# Ranking nanobody variants against UPF0434 protein Rumeso_03761

The target, UPF0434 protein Rumeso_03761 from Alphaproteobacteria: MTDETATPEPEAADRAPSTPGFDPRMLEALVCPQTHGVLLYDAERQELVSRAAHLAYPIRDGIPIMLASEARALD

The starting nanobody (VHH): QLQLVESGGGLVQAGGSLRLSCTASGSAVLMGWFRQGPGKEREFVAVISIDFGFKYYVDSVKGRFTISRDNAKNTLYLQMNSLKSEDTAVYYCAAISGARLHFDYWGKGTRVTVSS

Predicted complex (target, then binder):
């Protein structure tokens, strides 16, 4: 999918700011894509853990990847 | 390809209210509001999950700002009450459309100025 992120510049900023990364405080707005259940943040592993799905979704470069195919299985 | 158009900005006195709108051209997983004040970095304000309605706000706006969505109009709102001079900023609508939770889509912004 082509990223058409427009740098918001209604006042012509000197530099294009980078797109803000994931803020862990936003977890209150997130659910597991498979179970719609609670996600737990594992800062050491950089993962969002769904205990109900038995999956840990990776966070890569500050971006959570909410795909089962990319997740670590929990057993 | 997701287009976001904000409106509703303007000049308002401290203590006043404004409602911002953002109309989206397509589907999103999360939508939110960010702002950039004079001489400051862009900061997160509020986010809502589109399908589930879960919301999160930065501490500085809790109790004063309310994020909401009208599914029929595909429109995101930010109701801003009890406005303060530090709320002066360009407000941006932003969206996440897929499984990579990164805000890839941004509006051009709408300016809010709070005068004392």
């Amino acid at each position: 999918m082509t990223d058409e992120t427009a740098t918001p510049e209604p006042e012509a900023a000197d530099r294009a700011p980078s797109t803000p990364g994931f803020d862990p405080r936003m977890l209150e707005a997130l659910v597991c894509p498979q179970t719609h259940g609670v996600l737990l943040y594992d800062a050491e592993r950089q993962e969002l853990v769904s205990r109900a799905a038995h999956l840990a979704y990776p966070i890569r470069d500050g971006i959570p990847i909410m795909l089962a195919s990319e997740a670590r299985a929990l057993d | 390809q997701l287009q976001l158009v904000e409106s509703g900005g303007g000049l308002v006195q401290a203590g006043g209210s404004l409602r911002l709108s953002c109309t989206a051209s397509g589907s999103a997983v999360l939508m939110g509001w960010f702002r950039q004040g004079p001489g400051k970095e862009r900061e997160f304000v509020a986010v809502i999950s589109i399908d589930f309605g879960f919301k999160y706000y930065v501490d500085s706006v809790k109790g004063r700002f309310t994020i909401s969505r009208d599914n029929a109009k595909n429109t995101l709102y930010l109701q801003m009450n009890s406005l303060k001079s530090e709320d002066t900023a360009v407000y941006y609508c932003a969206a996440i459309s897929g499984a990579r939770l990164h805000f890839d889509y941004w509006g051009k912004g709408t300016r809010v100025t709070v005068s004392s």

In the starting model, the site spanned a helical stretch of the target (Arg25, Met26, Glu28, Ala29), nearby loop residues (Leu30, Val31, His36) and a hydrophobic loop from Ile63 to Leu67. Target Pro17, Thr19 and Pro20 made further contacts. All structures and binding outcomes here were computed, and none was measured.

Numbering is sequential along each chain and follows no antibody scheme. Below, residues are the binder's unless marked as the target's. Each candidate was made from the template, meaning the best design so far, and its mutations were carried forward only if it became the new template.

## Candidate 1: Y56R

Tyr56 lay against target Arg25, Met26 and Glu28. With arginine there, predicted binding was much weaker. The complex could not be modelled reliably, possibly because a packing ring had given way to a positive charge beside target Arg25.

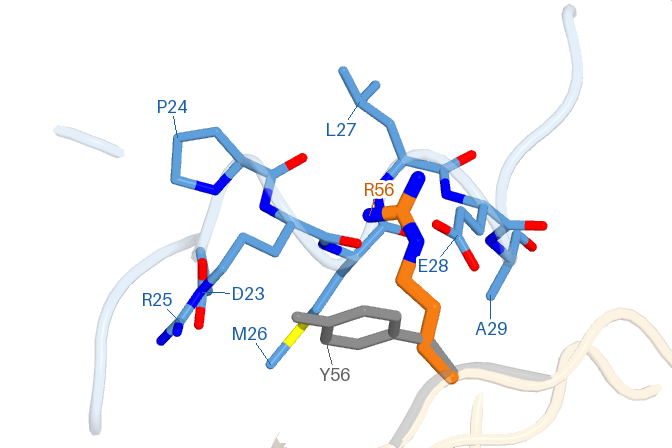
Y56R overlaid on the template's pose near target Arg25, Met26 and Glu28, with the old side chain gray, the new one orange and target residues blue. These views use one predicted model apiece and draw its polar contacts as dashes; some don't hold up in repeat predictions, and the text doesn't count them.

## Candidate 2: D104N

Asp104 had no consistent contact with the target. Predicted affinity decreased with its neutral counterpart, and the binder's placement became uncertain. The contacts do not explain this result.

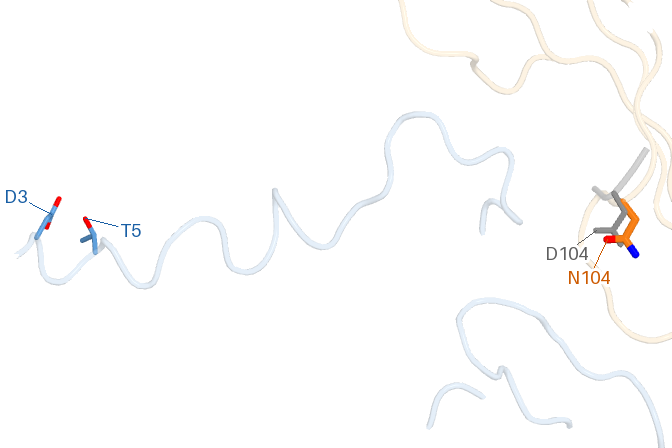
D104N with target Asp3 and Thr5.

## Candidate 3: S49G/F54Y

Ser49 grazed target Ala29, while Phe54 rested on target Ala29 and Val31. The pair was predicted to strengthen binding and became the template.

Both new residues kept those contacts, and binder Leu30 now also reached target Ala29. A closer fit around the end of the helix may have helped, though neither mutation was tested alone.

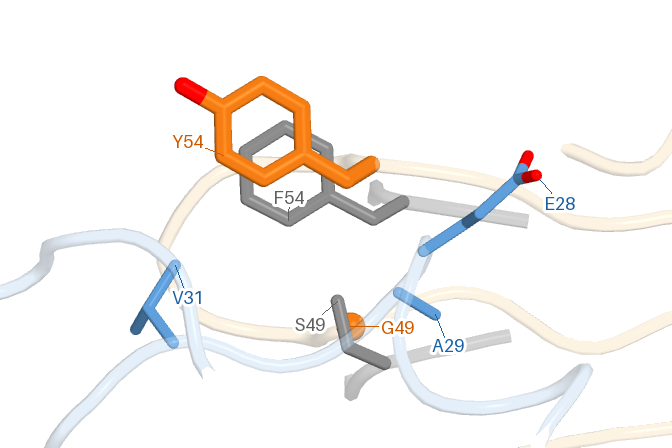
S49G/F54Y with target Glu28, Ala29 and Val31.

## Candidate 4: Y56R/A99S

Tyr56 touched target Arg25 and Glu28. Ala99 sat against target Met66 and Leu67, with a backbone hydrogen bond to the former. Predicted affinity decreased sharply, and no dependable binding mode emerged. Y56R had been damaging alone, so it may explain the loss without any effect from serine.

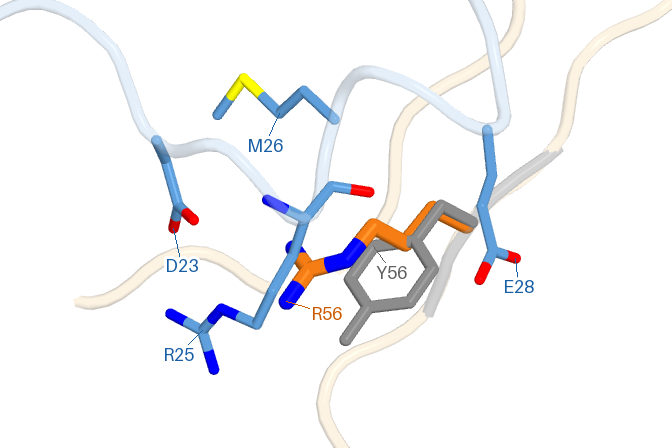
Y56R superimposed on the template's pose near target Arg25, Met26 and Glu28.

## Candidate 5: F52Y/F103M

Phe52 contacted target Val31 and His36, and Phe103 leaned on target Met26. Together the mutations were predicted to be very harmful. The interface was left unresolved, but a poorly accommodated hydroxyl at 52 or lost ring packing at 103 could have been responsible.

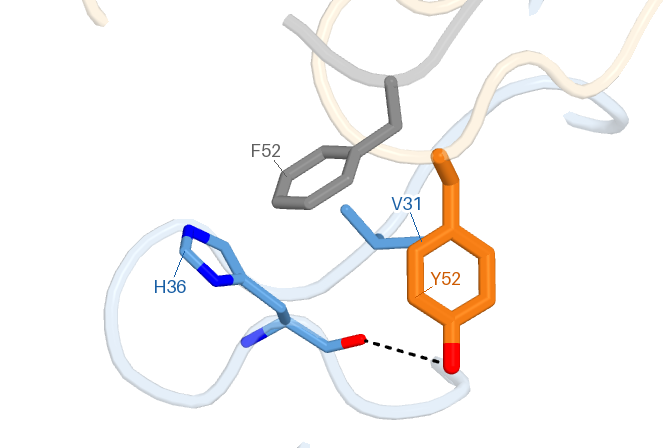
F52Y with target Val31 and His36.

## Candidate 6: Y54K/A99G

Tyr54 covered target Ala29 and Val31, while Ala99 met target Met66 and Leu67. This combination was expected to reduce affinity greatly, and it gave no trustworthy placement. Lysine probably suited the nonpolar patch poorly, and glycine may have loosened the backbone that paired with target Met66.

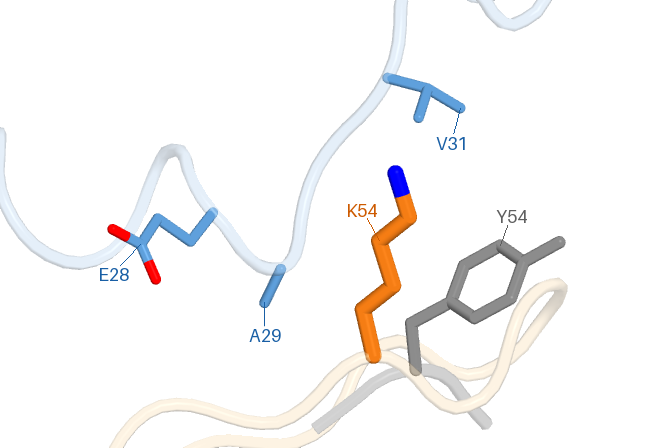
Y54K with target Glu28, Ala29 and Val31.

## Candidate 7: G49M/R100L

Gly49 brushed target Ala29, and Arg100 lay across target Ile63 and Ile65. Predicted binding was far weaker, with a model too uncertain to read. Methionine may have crowded the helix end, or leucine may have lacked arginine's reach.

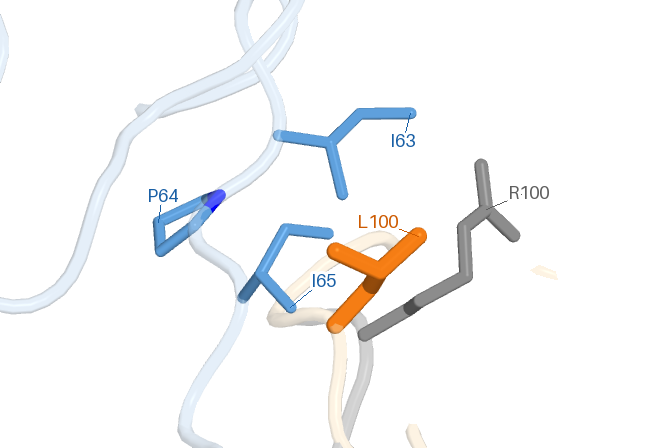
R100L overlaid on the template's pose beside target Ile63, Pro64 and Ile65.

## Candidate 8: Y54L

Tyr54 rested on target Ala29 and Val31. Leucine was predicted to weaken binding substantially, and the binder had no well-defined position. This template may have depended on the broad face of a ring to cover that patch.

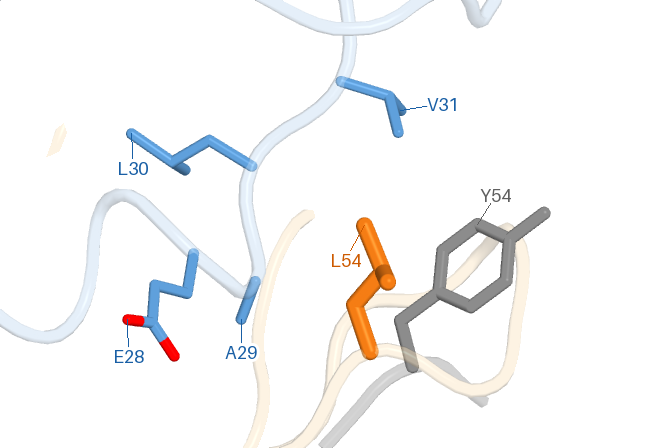
Y54L with target Glu28 through Val31.

## Candidate 9: L101I/F103Y

Leu101 nestled among target Leu30, Pro64 and Met66, sharing a backbone hydrogen bond with that proline. Phe103 touched target Met26. A large decrease in predicted affinity followed, and new contacts could not be assigned. Isoleucine branches closer to the backbone and tyrosine adds a polar group, so either could have disturbed this hydrophobic fit.

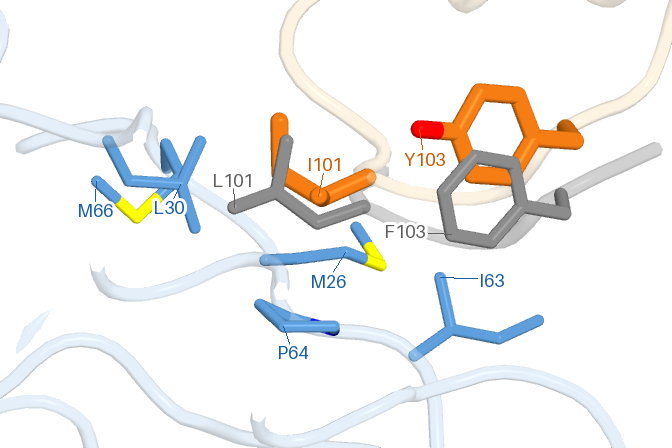
L101I/F103Y with target Met26, Leu30, Pro64 and Met66.

## Candidate 10: R100Y/H102E

Arg100 contacted target Ile63 and Ile65, and His102 also touched target Ile63. The pair was predicted to be harmful. Both replacements kept their partners, but the binder shifted. The altered shapes or more negative charge may have favored a poorer seating.

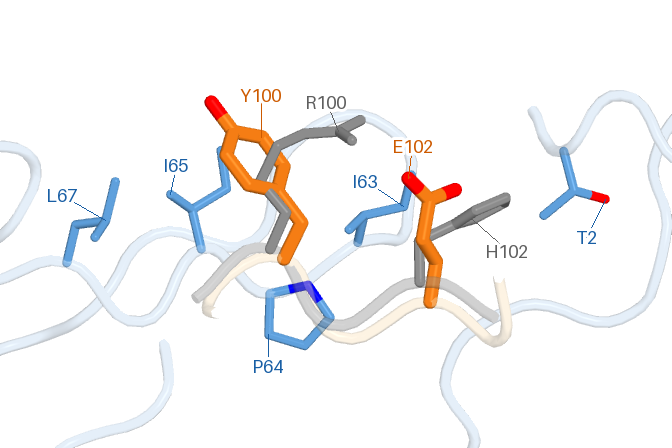
R100Y/H102E with target Ile63, Pro64 and Ile65.

## Candidate 11: A99W

Ala99 fitted against target Met66 and Leu67. Tryptophan was expected to reduce affinity markedly. It kept the backbone hydrogen bond and packing with target Met66, but exchanged target Leu67 for target Pro33. The bulky ring probably could not fit where the methyl group had.

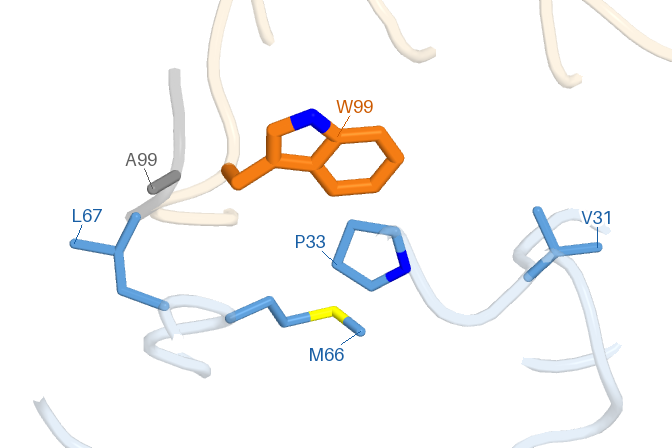
A99W with target Pro33, Met66 and Leu67.

## Candidate 12: G49N

Gly49 made only glancing contact with target Ala29. Predicted affinity increased with asparagine, and this candidate became the template.

Asn49 hydrogen-bonded to the backbone of target Ala29, while binder Leu30 lost its contact with that residue. Carbonyls near the end of a helix often lack partners, so a short side-chain donor plausibly gained more than the lost packing cost.

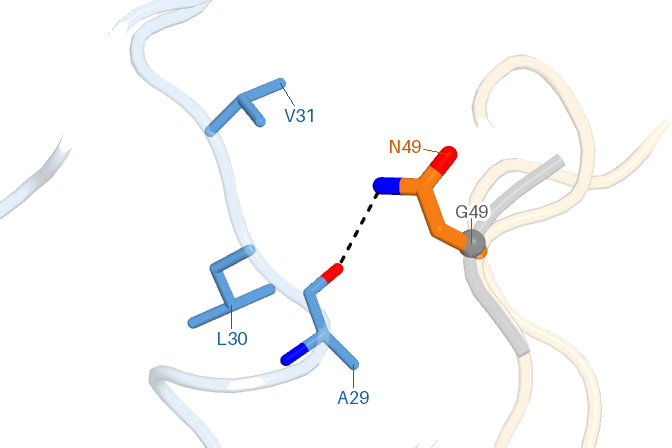
G49N with target Ala29, Leu30 and Val31.

## Candidate 13: F52Y/L101Q

Phe52 met target Val31 and His36, and Leu101 sat among target Leu30, Pro64 and Met66. The mutations were predicted to weaken binding severely, leaving no credible arrangement. A polar amide in that hydrophobic cluster was a likely cost, although F52Y may have contributed.

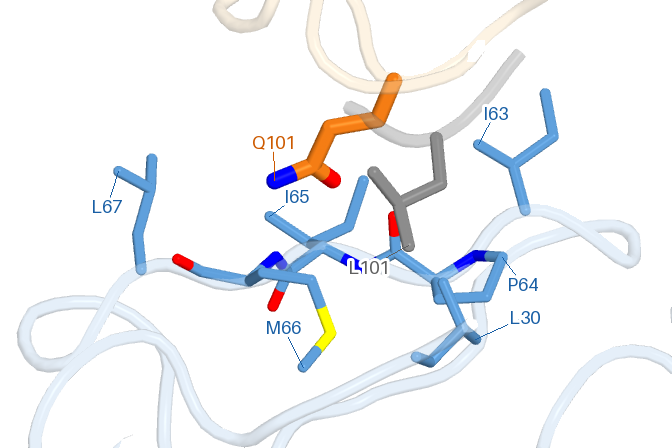
L101Q superimposed on the template's pose among target Leu30, Pro64 and Met66.

## Candidate 14: Y54L/Y56M

Tyr54 touched target Ala29 and Val31. Tyr56 lay against target Arg25 and Glu28, by now also hydrogen-bonding to that arginine. The double mutation was expected to enhance affinity and became the template.

The binder shifted, with Leu54 touching only target Ala29 and Met56 lying along target Arg25, Met26 and Glu28. Y54L alone had fared badly in candidate 8, so its effect seemed to depend on context. Flexible Met56, the recently added Asn49, or both may have allowed a seating that suited leucine.

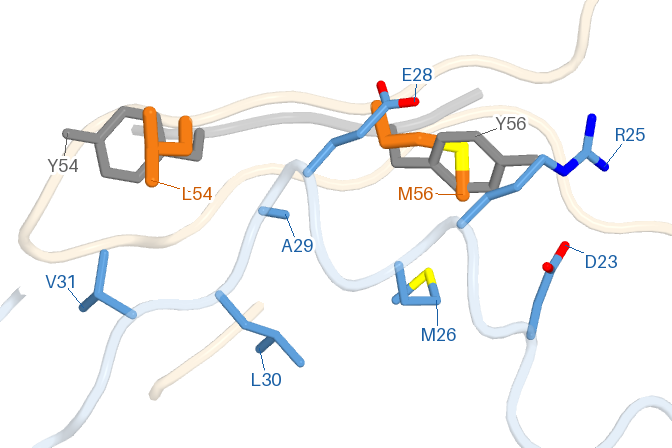
Y54L/Y56M with target Arg25, Met26, Glu28, Ala29 and Val31.

## Candidate 15: L54V/H102M

Leu54 contacted target Ala29, and His102 contacted target Ile63. Predicted binding was much weaker, and the complex was poorly defined. Valine may have been too short, or methionine a poor substitute for the histidine ring.

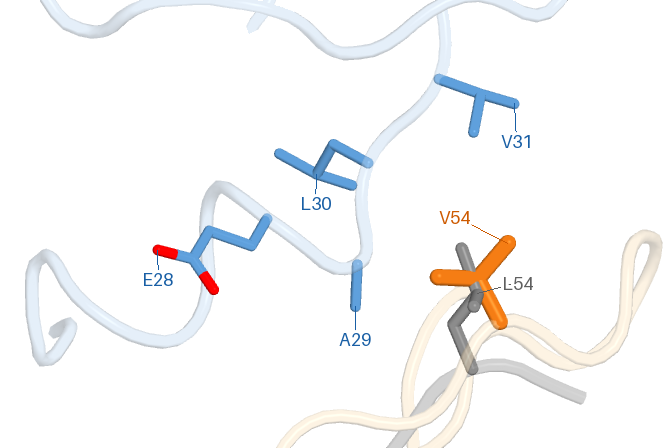
L54V with target Glu28 through Val31.

## Candidate 16: H102W

His102 leaned on target Ile63. With tryptophan, predicted affinity decreased steeply. No reliable interface remained to inspect, but the position may have needed histidine's compact size or its particular polarity.

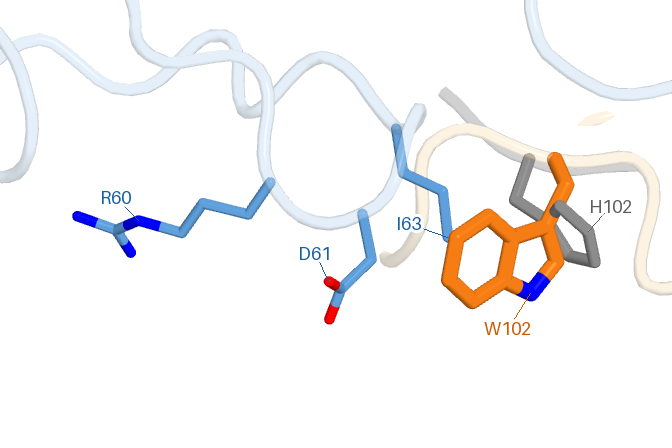
H102W overlaid on the template's pose near target Arg60, Asp61 and Ile63.

## Candidate 17: K55I/H102F

Lys55 skimmed target Glu28 and Ala29, while His102 touched target Ile63. These mutations were predicted to be strongly harmful, and the binding geometry became unclear. Losing a positive charge near target Glu28 could have mattered, as could losing histidine's ring nitrogens.

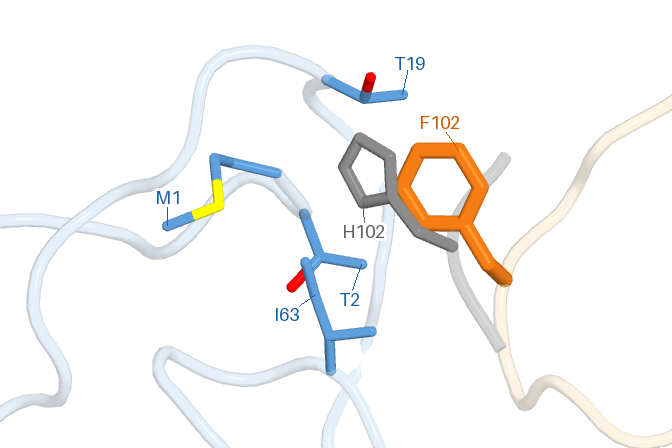
H102F with target Met1, Thr2, Thr19 and Ile63.

## Candidate 18: R100W

Arg100 stretched over target Ile63 and Ile65. Tryptophan was expected to reduce affinity. It still touched both isoleucines, but the binder moved, suggesting that a rigid ring supplied the packing at some cost to the overall fit.

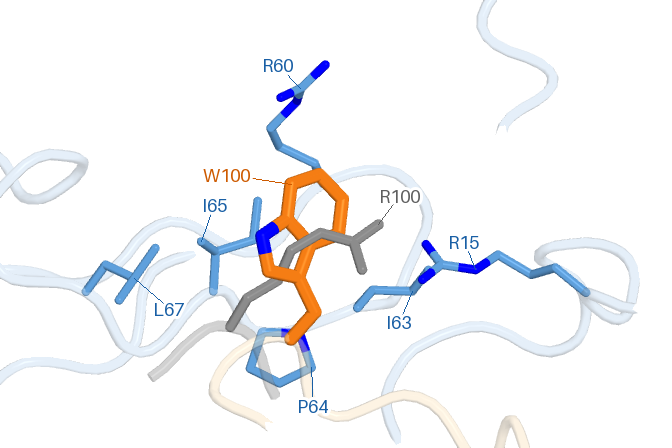
R100W with target Ile63, Ile65 and Leu67.

## Candidate 19: R100S

Here Arg100, on target Ile63 and Ile65, was shortened to serine. Predicted binding was far weaker, and the binder could not be placed with any certainty. Serine probably offered too little surface to cover the isoleucines.

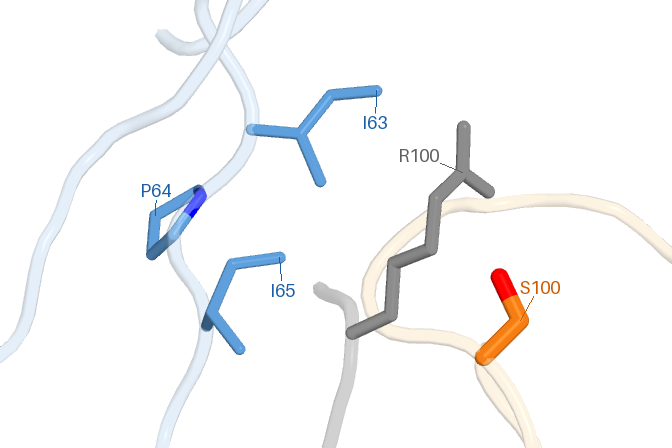
R100S superimposed on the template's pose beside target Ile63, Pro64 and Ile65.

## The top-ranked design: S49N/F54L/Y56M

Candidate 14 ranked highest, with much stronger predicted binding than the start: QLQLVESGGGLVQAGGSLRLSCTASGSAVLMGWFRQGPGKEREFVAVINIDFGLKMYVDSVKGRFTISRDNAKNTLYLQMNSLKSEDTAVYYCAAISGARLHFDYWGKGTRVTVSS

Its interface was modelled with confidence. Beyond the mutated positions, Val47 touched target Met26 and Asp59 formed a salt bridge with target Arg25. The starting contacts with target Pro17, Thr19 and Pro20 were absent.

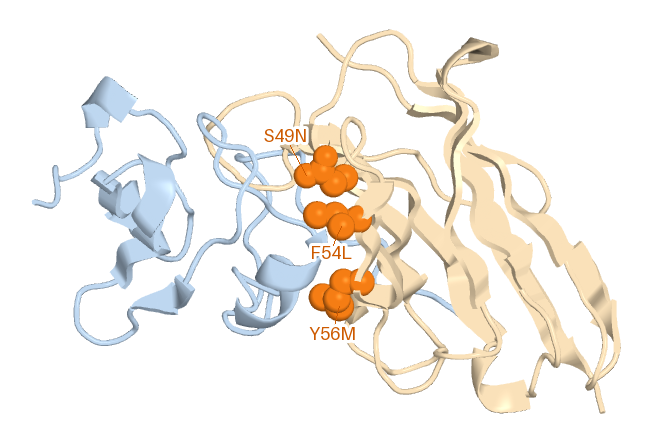
The final complex, with the target pale blue, the binder pale orange and side chains that differ from the start as orange spheres.

## What this target wants from a binder

Along the target's hydrophobic loop, the predictions favored backbone pairing from binder positions 99 and 101 to target Met66 and Pro64. The preferred side chains were a small alanine at 99, a long, flexible arginine at 100, leucine at 101 and histidine at 102. Every candidate that altered this stretch ranked lower, though many carried a second mutation.

Around the target's helix, they favored a short hydrogen-bonding asparagine at 49, together with leucine at 54 and methionine at 56. Phenylalanines at 44 and 103 covered target Met26, and another at 52 covered target Val31 and His36.

The predictions argued most directly against arginine at 56, tryptophan at 99, 100 or 102, serine at 100 and asparagine at 104. Leucine at 54 was favored only alongside Asn49 and Met56, so those residues are best carried as a set.